The starting design is a nanobody that sits against the first helix and neighbouring strands of its target, a DUF4440 domain-containing protein from Bacillaceae. All structures and binding effects here are computed, not measured.

Target sequence: MDTDFAVLQNTFKKLEECLLQPEIRKSAEELDQLLADDFLEITSTGKRKDKRDCMDGLDIPEMKLSHFSIRILGEGIVQTIYTIQIFERKTLRSSIWRFDGLRWQMIFHQGTVAE

Starting nanobody: DVQLVESGGGLVQAGGSLRLSCAASGFTLRFYIMYWGRQAPGKGREWVSDISPAGSITYYASSVKGRFTISRDNAKNTLYLQMNNLKPEDTALYYCVKLDVPKPGTVGSVWGQGTQVTVSS

A model of the two together, with the target as the first chain:
Amino acid sequence: MDTDFAVLQNTFKKLEECLLQPEIRKSAEELDQLLADDFLEITSTGKRKDKRDCMDGLDIPEMKLSHFSIRILGEGIVQTIYTIQIFERKTLRSSIWRFDGLRWQMIFHQGTVAE
Amino acid sequence: DVQLVESGGGLVQAGGSLRLSCAASGFTLRFYIMYWGRQAPGKGREWVSDISPAGSITYYASSVKGRFTISRDNAKNTLYLQMNNLKPEDTALYYCVKLDVPKPGTVGSVWGQGTQVTVSS
């Protein structure tokens, strides 16, 4: 039980970390596999973005992911919760991932500026 | 019946290589996160590596990173572990694991019987 949950948690942590890599974010093929067609993001500045908006690749400074955890919200529905640190700024992040019978894809992401 | 059958183990000298296979039946491999675990004599089970359903995301325990490569062939319903530069501490029973789709309150798994890897110094 504990080993199974730890494997699952690490797997989703790695999926989130992959989406932080410039190579992944510049690849339409990789993004198509990781983001659902109905993907929605609410940015930490309050903007709504969809899957097409994410295909623009961004130059992102070094980001440190910490305090990673998951919650199982339903069968085939996992929420990730973590902190992203860039220099002195922190954001709290959450994503919802859905298994569609074939693969896990992110359907929702939201960032919130933390104190 | 869900079954996982491992093969490819054996006796090998330190520095050698082995390729493990895990044949899956009773379910469609491509729908699941799959992983390899191992159990050394007298020790608990240790997670070794896992791989996403499509194969694009892989993860490794620090003790094997750079030496082991997990892969899958979803068309053949088979999972693999390429093990290079083997060390005596890699000696263990190696088994593949199907991690079931999680639901509230549970995460479950199905285990194979394992294939023995023995690395002599």
């Amino acid at each position: 039980m504990d080993t199974d949950f730890a494997v699952l948690q690490n797997t989703f942590k790695k999926l989130e970390e992959c989406l932080l890599q410039p190579e992944i974010r510049k690849s339409a093929e990789e993004l198509d596999q990781l983001l659902a067609d109905d993907f929605l993001e609410i940015t930490s500045t309050g903007k709504r973005k969809d899957k097409r908006d994410c295909m623009d690749g961004l130059d992102i400074p070094e980001m440190k992911l910490s305090h990673f955890s998951i919650r199982i919200l339903g069968e085939g529905i996992v929420q990730t919760i973590y902190t992203i640190q860039i220099f002195e700024r922190k954001t709290l992040r959450s994503s919802i991932w859905r298994f569609d019978g074939l693969r896990w894809q992110m359907i929702f992401h939201q960032g919130t500026v933390a104190e | 019946d869900v079954q996982l059958v491992e093969s490819g183990g054996g006796l090998v000298q330190a520095g050698g290589s082995l390729r493990l296979s895990c044949a899956a039946s009773g379910f469609t491999l491509r729908f699941y996160i799959m992983y390899w675990g191992r159990q050394a004599p007298g020790k608990g089970r240790e997670w070794v590596s896992d791989i996403s359903p499509a194969g694009s995301i892989t993860y490794y325990a620090s003790s094997v990173k750079g030496r082991f490569t997990i892969s899958r062939d979803n068309a053949k319903n088979t999972l693999y572990l390429q093990m290079n530069n083997l060390k005596p501490e890699d000696t263990a029973l190696y088994y593949c694991v199907k991690l079931d789709v999680p639901k509230p309150g549970t995460v479950g798994s199905v285990w194979g019987q394992g294939t023995q890897v023995t690395v002599s110094s």

Numbering runs sequentially along each chain. The binder's I33, Y35, W47, D50, I57 and Y59 line the target helix from D4 to L15. Its CDR3 loop reaches the strands, where P102 nestles among target L8, I72 and W104, while CDR1 rests near target F99 and L102. Each trial alters the working design, the best one so far, and changes always name binder residues.

Trial 1. What does G55R/P104A/V107I do? G55 has no stable partner, P104 rests on target G74, and V107 on target D4.

Result: Predicted binding is much stronger, and this becomes the working design. R55 forms a salt bridge with target E30 and lies against L34. I107 reaches target F5 and I72 as well as D4, while A104 only grazes the surface. The new charge pair and extra hydrophobic contact probably both contribute.

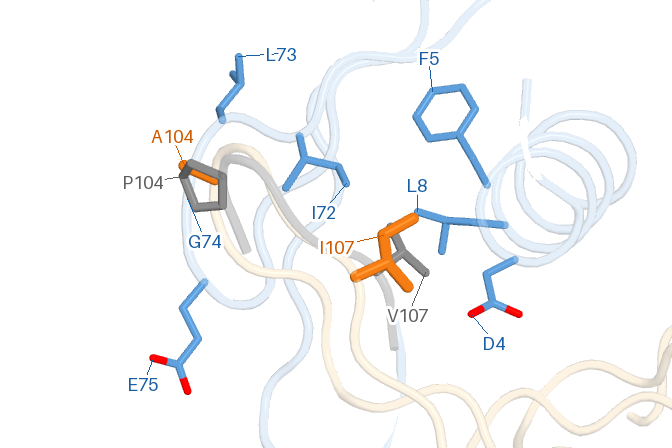
V107I and P104A near target D4, F5, I72 and G74, with old side chains gray, new ones orange and target residues blue. In every panel, a dashed line is a polar contact in that particular model; the description keeps to bonds found in a majority of the models.

Trial 2. How does R55K fare, replacing the CDR2 arginine that meets target E30 and L34?

Result: The change is predicted to be harmless but no improvement, so R55 stays. Lysine keeps the salt bridge without touching L34, suggesting that the positive charge matters most.

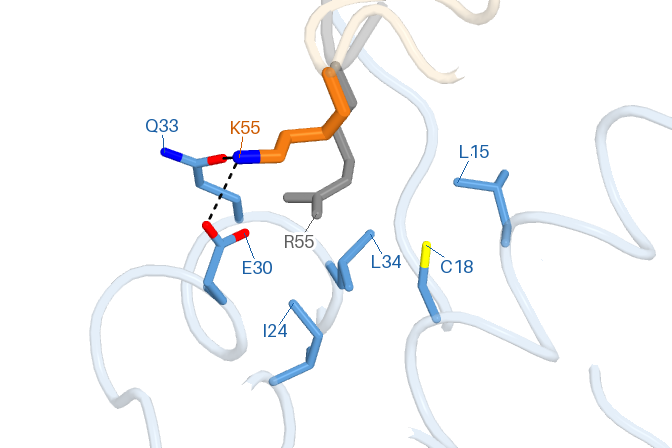
R55K near target E30 and L34.

Trial 3. What about A54V, at a CDR2 position with no lasting target contact?

Result: Predicted affinity increases, and V54 is carried forward. Valine settles against target L15 and W104, probably covering a hydrophobic patch that alanine is too short to reach.

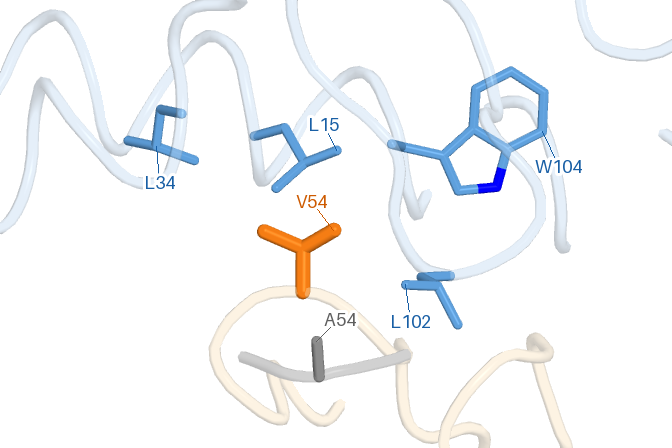
A54V beside target L15 and W104.

Trial 4. What follows from Y32N/Y35R/G105A? Y32 leans on target F99. Y35 covers target T3 and V7 and hydrogen-bonds to D4, and G105 shares a backbone hydrogen bond with target I72.

Result: The predicted effect is strongly negative, and the set is dropped. The variant cannot be placed reliably, so its contacts are unknown. Losing two aromatic rings may be responsible, or alanine may disturb a backbone shape that glycine allows.

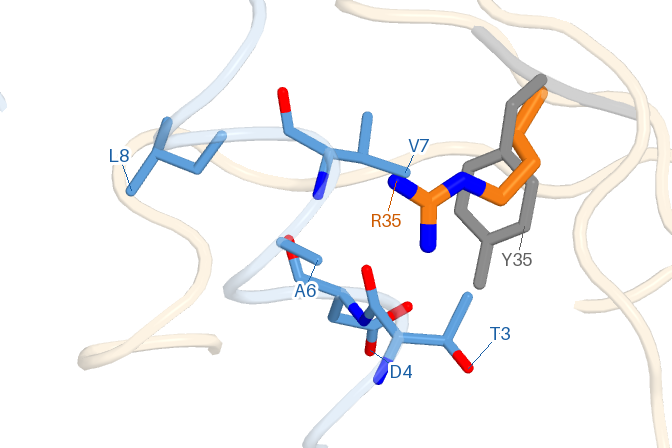
Y35R near target T3, D4 and V7, with the variant overlaid on the earlier design's pose.

Trial 5. Does S52D matter, where a CDR2 serine just brushes target T11?

Result: Predicted binding is essentially unchanged, and S52 remains. Aspartate only skims target T11 and L15, apparently finding no partner for its charge.

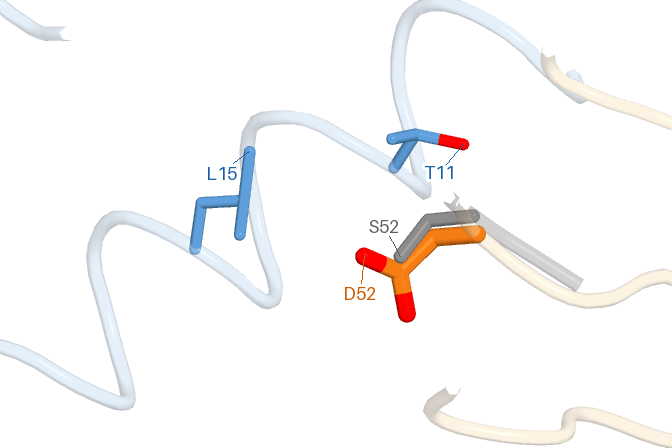
S52D near target T11 and L15.

Trial 6. How does the design respond to D50K/L99I/S109Y? D50 touches target V7, L99 sits against target D4 and L8, and S109 hydrogen-bonds to that same D4.

Result: It is predicted to bind far more weakly, with no dependable model of the complex, and nothing is kept. A bulky tyrosine may crowd target D4, though the charge reversal or isoleucine's different branching could also be at fault.

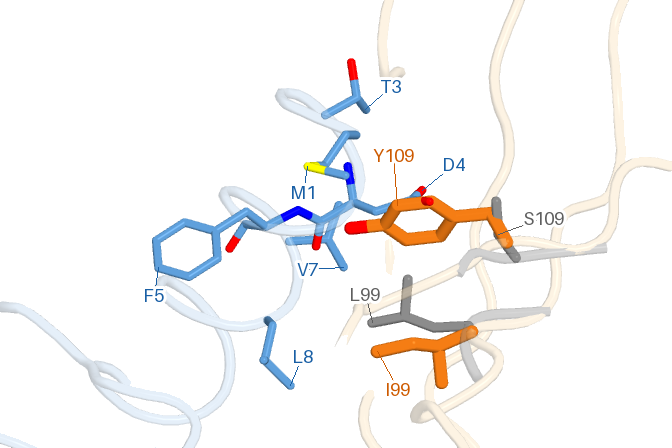
L99I and S109Y near target D4 and L8, superimposed on the earlier design's pose.

Trial 7. What happens with F31N/I57L/T58P? F31 in CDR1 meets target L102. In CDR2, I57 lies on target K14 and L15, and T58 has no regular partner.

Result: The predicted effect is neutral, so the working design stands. N31 still meets target L102, L57 shifts to target C18, and P58 stays unengaged. These positions seem tolerant.

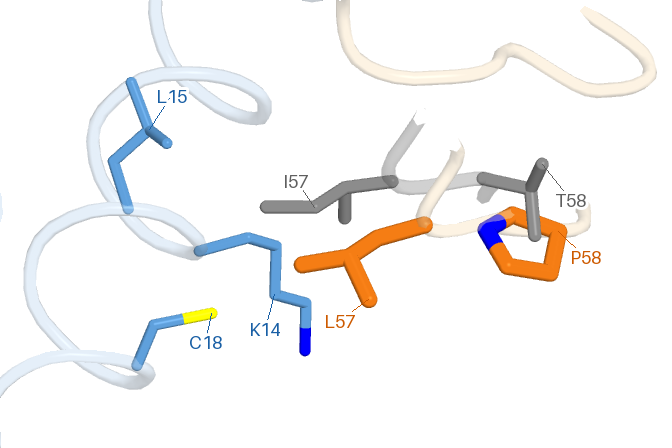
I57L and T58P with target K14, L15 and C18.

Trial 8. And F31N/I57L/G108E, which pairs the same first two changes with one at a CDR3 glycine grazing target D4?

Result: Predicted affinity holds about level, and the set is not adopted. N31 keeps target L102, and L57 spans target K14, L15 and C18, while E108 hardly engages target D4. Wider contact need not bring a predicted gain.

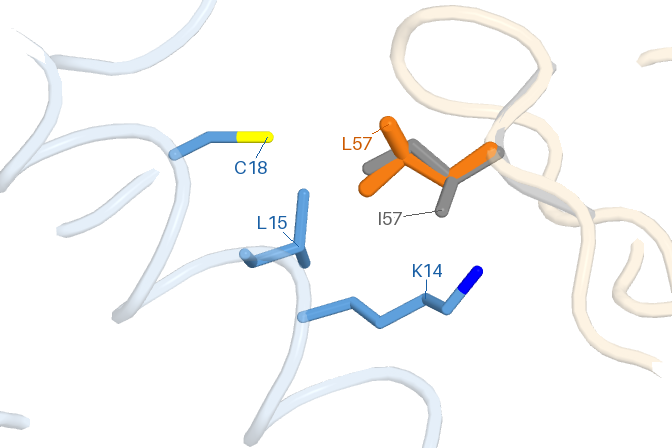
I57L beside target K14, L15 and C18.

Trial 9. Where does Y35P/V54I/A104P lead? Y35 engages target T3, D4 and V7, V54 covers target L15 and W104, and the binder's A104 lightly touches target I72, G74 and E75.

Result: The combination is predicted to be very harmful and is discarded. No trustworthy placement emerges. Y35P is a plausible cause, since proline removes the ring and hydroxyl and can distort a strand, but it is not tested alone.

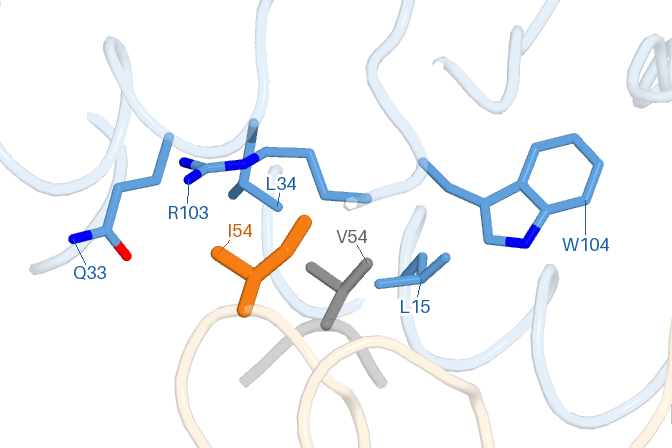
V54I near target L15, L34 and W104.

Trial 10. What does P102K/G105F/S109N do to CDR3? P102 sits among target L8, I72 and W104, with a backbone hydrogen bond to G76. G105 bonds to the backbone of target I72, and S109 to target D4.

Result: Predicted affinity decreases sharply, and the working design stays. N109 preserves its hydrogen bond, but K102 only grazes target E75 and F105 loses the backbone bond. Binder V101 takes over target L8 and G76, leaving E75 and F99. The loop appears to slip, perhaps because lysine suits proline's hydrophobic niche poorly.

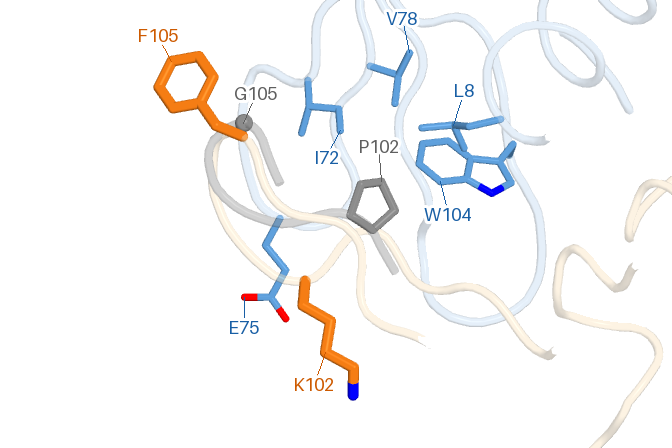
P102K and G105F near target L8, I72, E75 and W104.

Trial 11. How does D50Y/V54W/R55M/I57Q play out in CDR2? On the target, D50 touches V7, V54 meets L15 and W104, R55 engages E30 and L34, and I57 lies on K14 and L15.

Result: Predicted binding is weaker, so these are left behind. Y50 hydrogen-bonds to the target backbone at N10 and T11, and W54 does so at W104, both with broader packing. However, M55 cannot form the salt bridge, and Q57 merely brushes target C18. Those losses may outweigh what the large rings add.

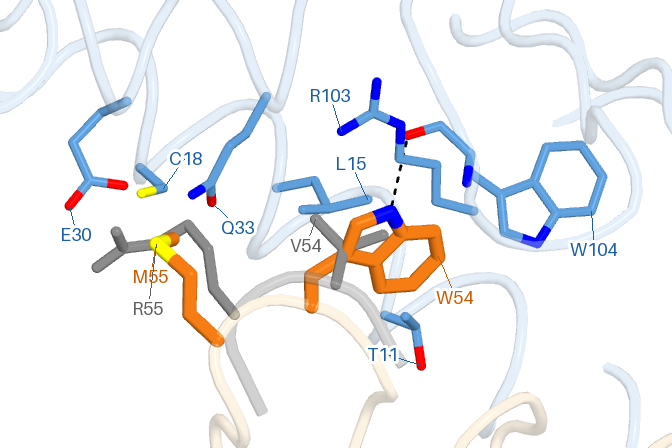
V54W and R55M near target T11, L15, E30 and W104.

Trial 12. What comes of F31N/S52D/S56G/T58P? F31 rests on target L102 and S52 skims target T11, while S56 and T58 have no consistent partners.

Result: The variant is predicted to bind more tightly and becomes the working design. The contacts do not explain why: N31 keeps target L102, D52 grazes target L15, and G56 and P58 remain unengaged. Glycine and proline might favor a useful CDR2 shape. Only S56G is absent from the earlier neutral trials, but the gain could depend on the combination.

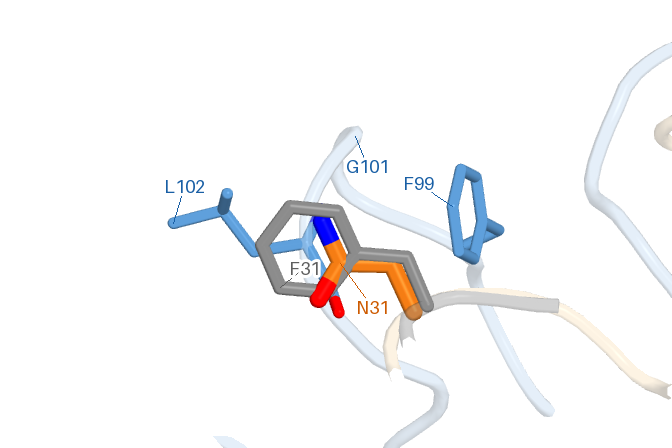
F31N near target F99, G101 and L102.

Trial 13. What is the effect of D50A/D52K/I107V? The two aspartates lightly touch target V7 and L15, respectively, and I107 now lies against target D4, F5 and L8.

Result: Predicted binding is much weaker, and the changes are rejected. With no reliable pose, the cause is uncertain. Valine shortens a hydrophobic contact, and a more positive CDR2 may sit poorly near target K14.

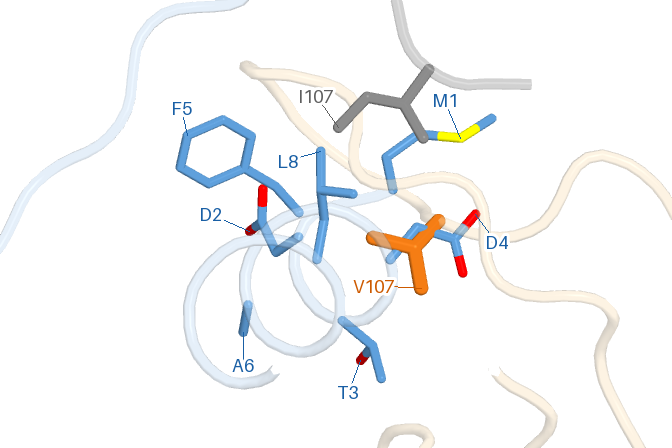
I107V near target D4, F5 and L8, overlaid on the earlier design's pose.

Trial 14. How about Y32K/V54Y/L99R? Y32 contacts target F99, V54 covers target L15 and W104, and the binder's L99 rests on target D4, V7 and L8.

Result: This set is predicted to be highly harmful and is not kept. The model settles on no clear arrangement. Two charges land on largely hydrophobic surfaces, which is probably costly, and tyrosine may be too large at position 54.

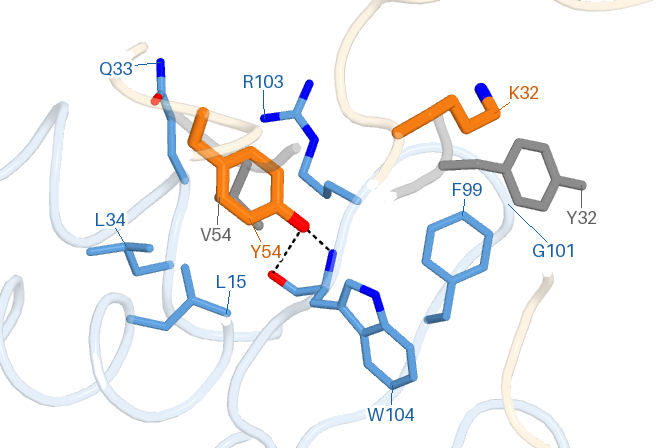
V54Y and Y32K near target L15, F99 and W104.

Trial 15. What does Y32L/I33V/Y59R/I107L bring? On the target, Y32 meets F99, I33 meets T11, Y59 meets K14, and I107 covers D4, F5 and L8.

Result: The predicted effect is negative, leaving the working design in place. V33 and L107 keep their partners, but L32 scarcely reaches target F99, R59 moves to target N10, and binder V54 loses target W104. The missing tyrosine rings are a likely explanation.

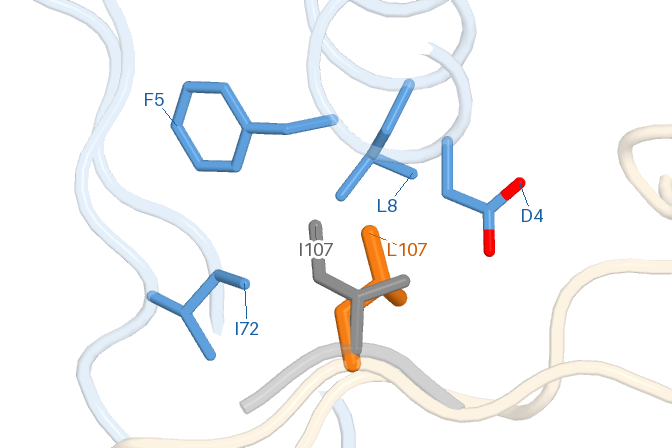
I107L near target D4, F5, L8 and I72.

Trial 16. How does R55G/K103R/I107S compare? R55 pairs with target E30 and touches C18 and L34, K103 lies on target E75, and I107 on target D4, F5 and L8.

Result: Predicted affinity decreases greatly, and the set is dropped. R103 still meets target E75, but G55 loses its partners and S107 only skims target D2 and D4. This roughly mirrors trial 1, supporting the joint importance of positions 55 and 107.

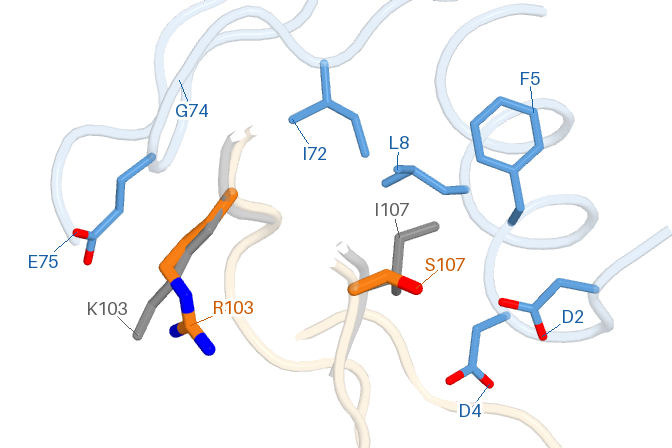
I107S and K103R near target D4, F5, L8 and E75.

The best design overall comes from trial 12. It carries F31N/S52D/A54V/G55R/S56G/T58P/P104A/V107I, has a confidently modelled interface, and is predicted to bind far more tightly than the start.

Final nanobody: DVQLVESGGGLVQAGGSLRLSCAASGFTLRNYIMYWGRQAPGKGREWVSDIDPVRGIPYYASSVKGRFTISRDNAKNTLYLQMNNLKPEDTALYYCVKLDVPKAGTIGSVWGQGTQVTVSS

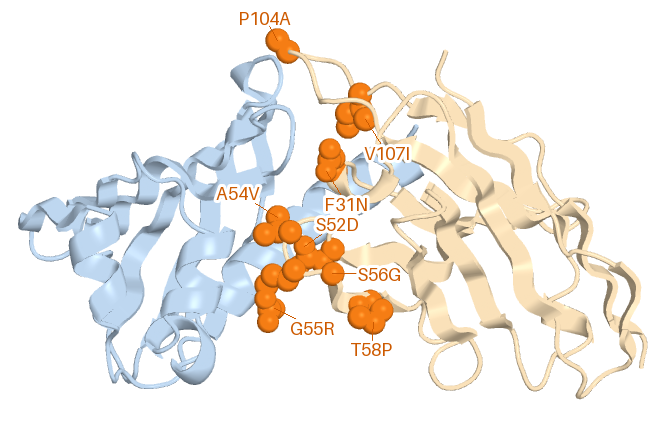
The whole final complex, with the target pale blue, the binder pale orange and side chains that differ from the start as orange spheres.

For this target, the predictions favor well-fitted hydrophobic side chains backed by a few polar links. Binder position 54 does well with valine against target L15 and W104, the one gain traced to a single change. Position 55 suits arginine or lysine opposite target E30, and position 107 suits isoleucine against target F5 and L8.

The predictions also favor keeping the inherited core, although that evidence comes from grouped changes: aromatic Y32 on target F99, Y59 on target K14, Y35 and S109 hydrogen-bonding to target D4, aliphatic L99 on the helix, and P102 and G105 holding CDR3 against the target backbone. Binder positions 31, 52 and 58 appear more forgiving. The changes to avoid are those that put charges on hydrophobic patches, strip away the tyrosines, disturb the CDR3 backbone bonds, or trade the salt bridge for bulk.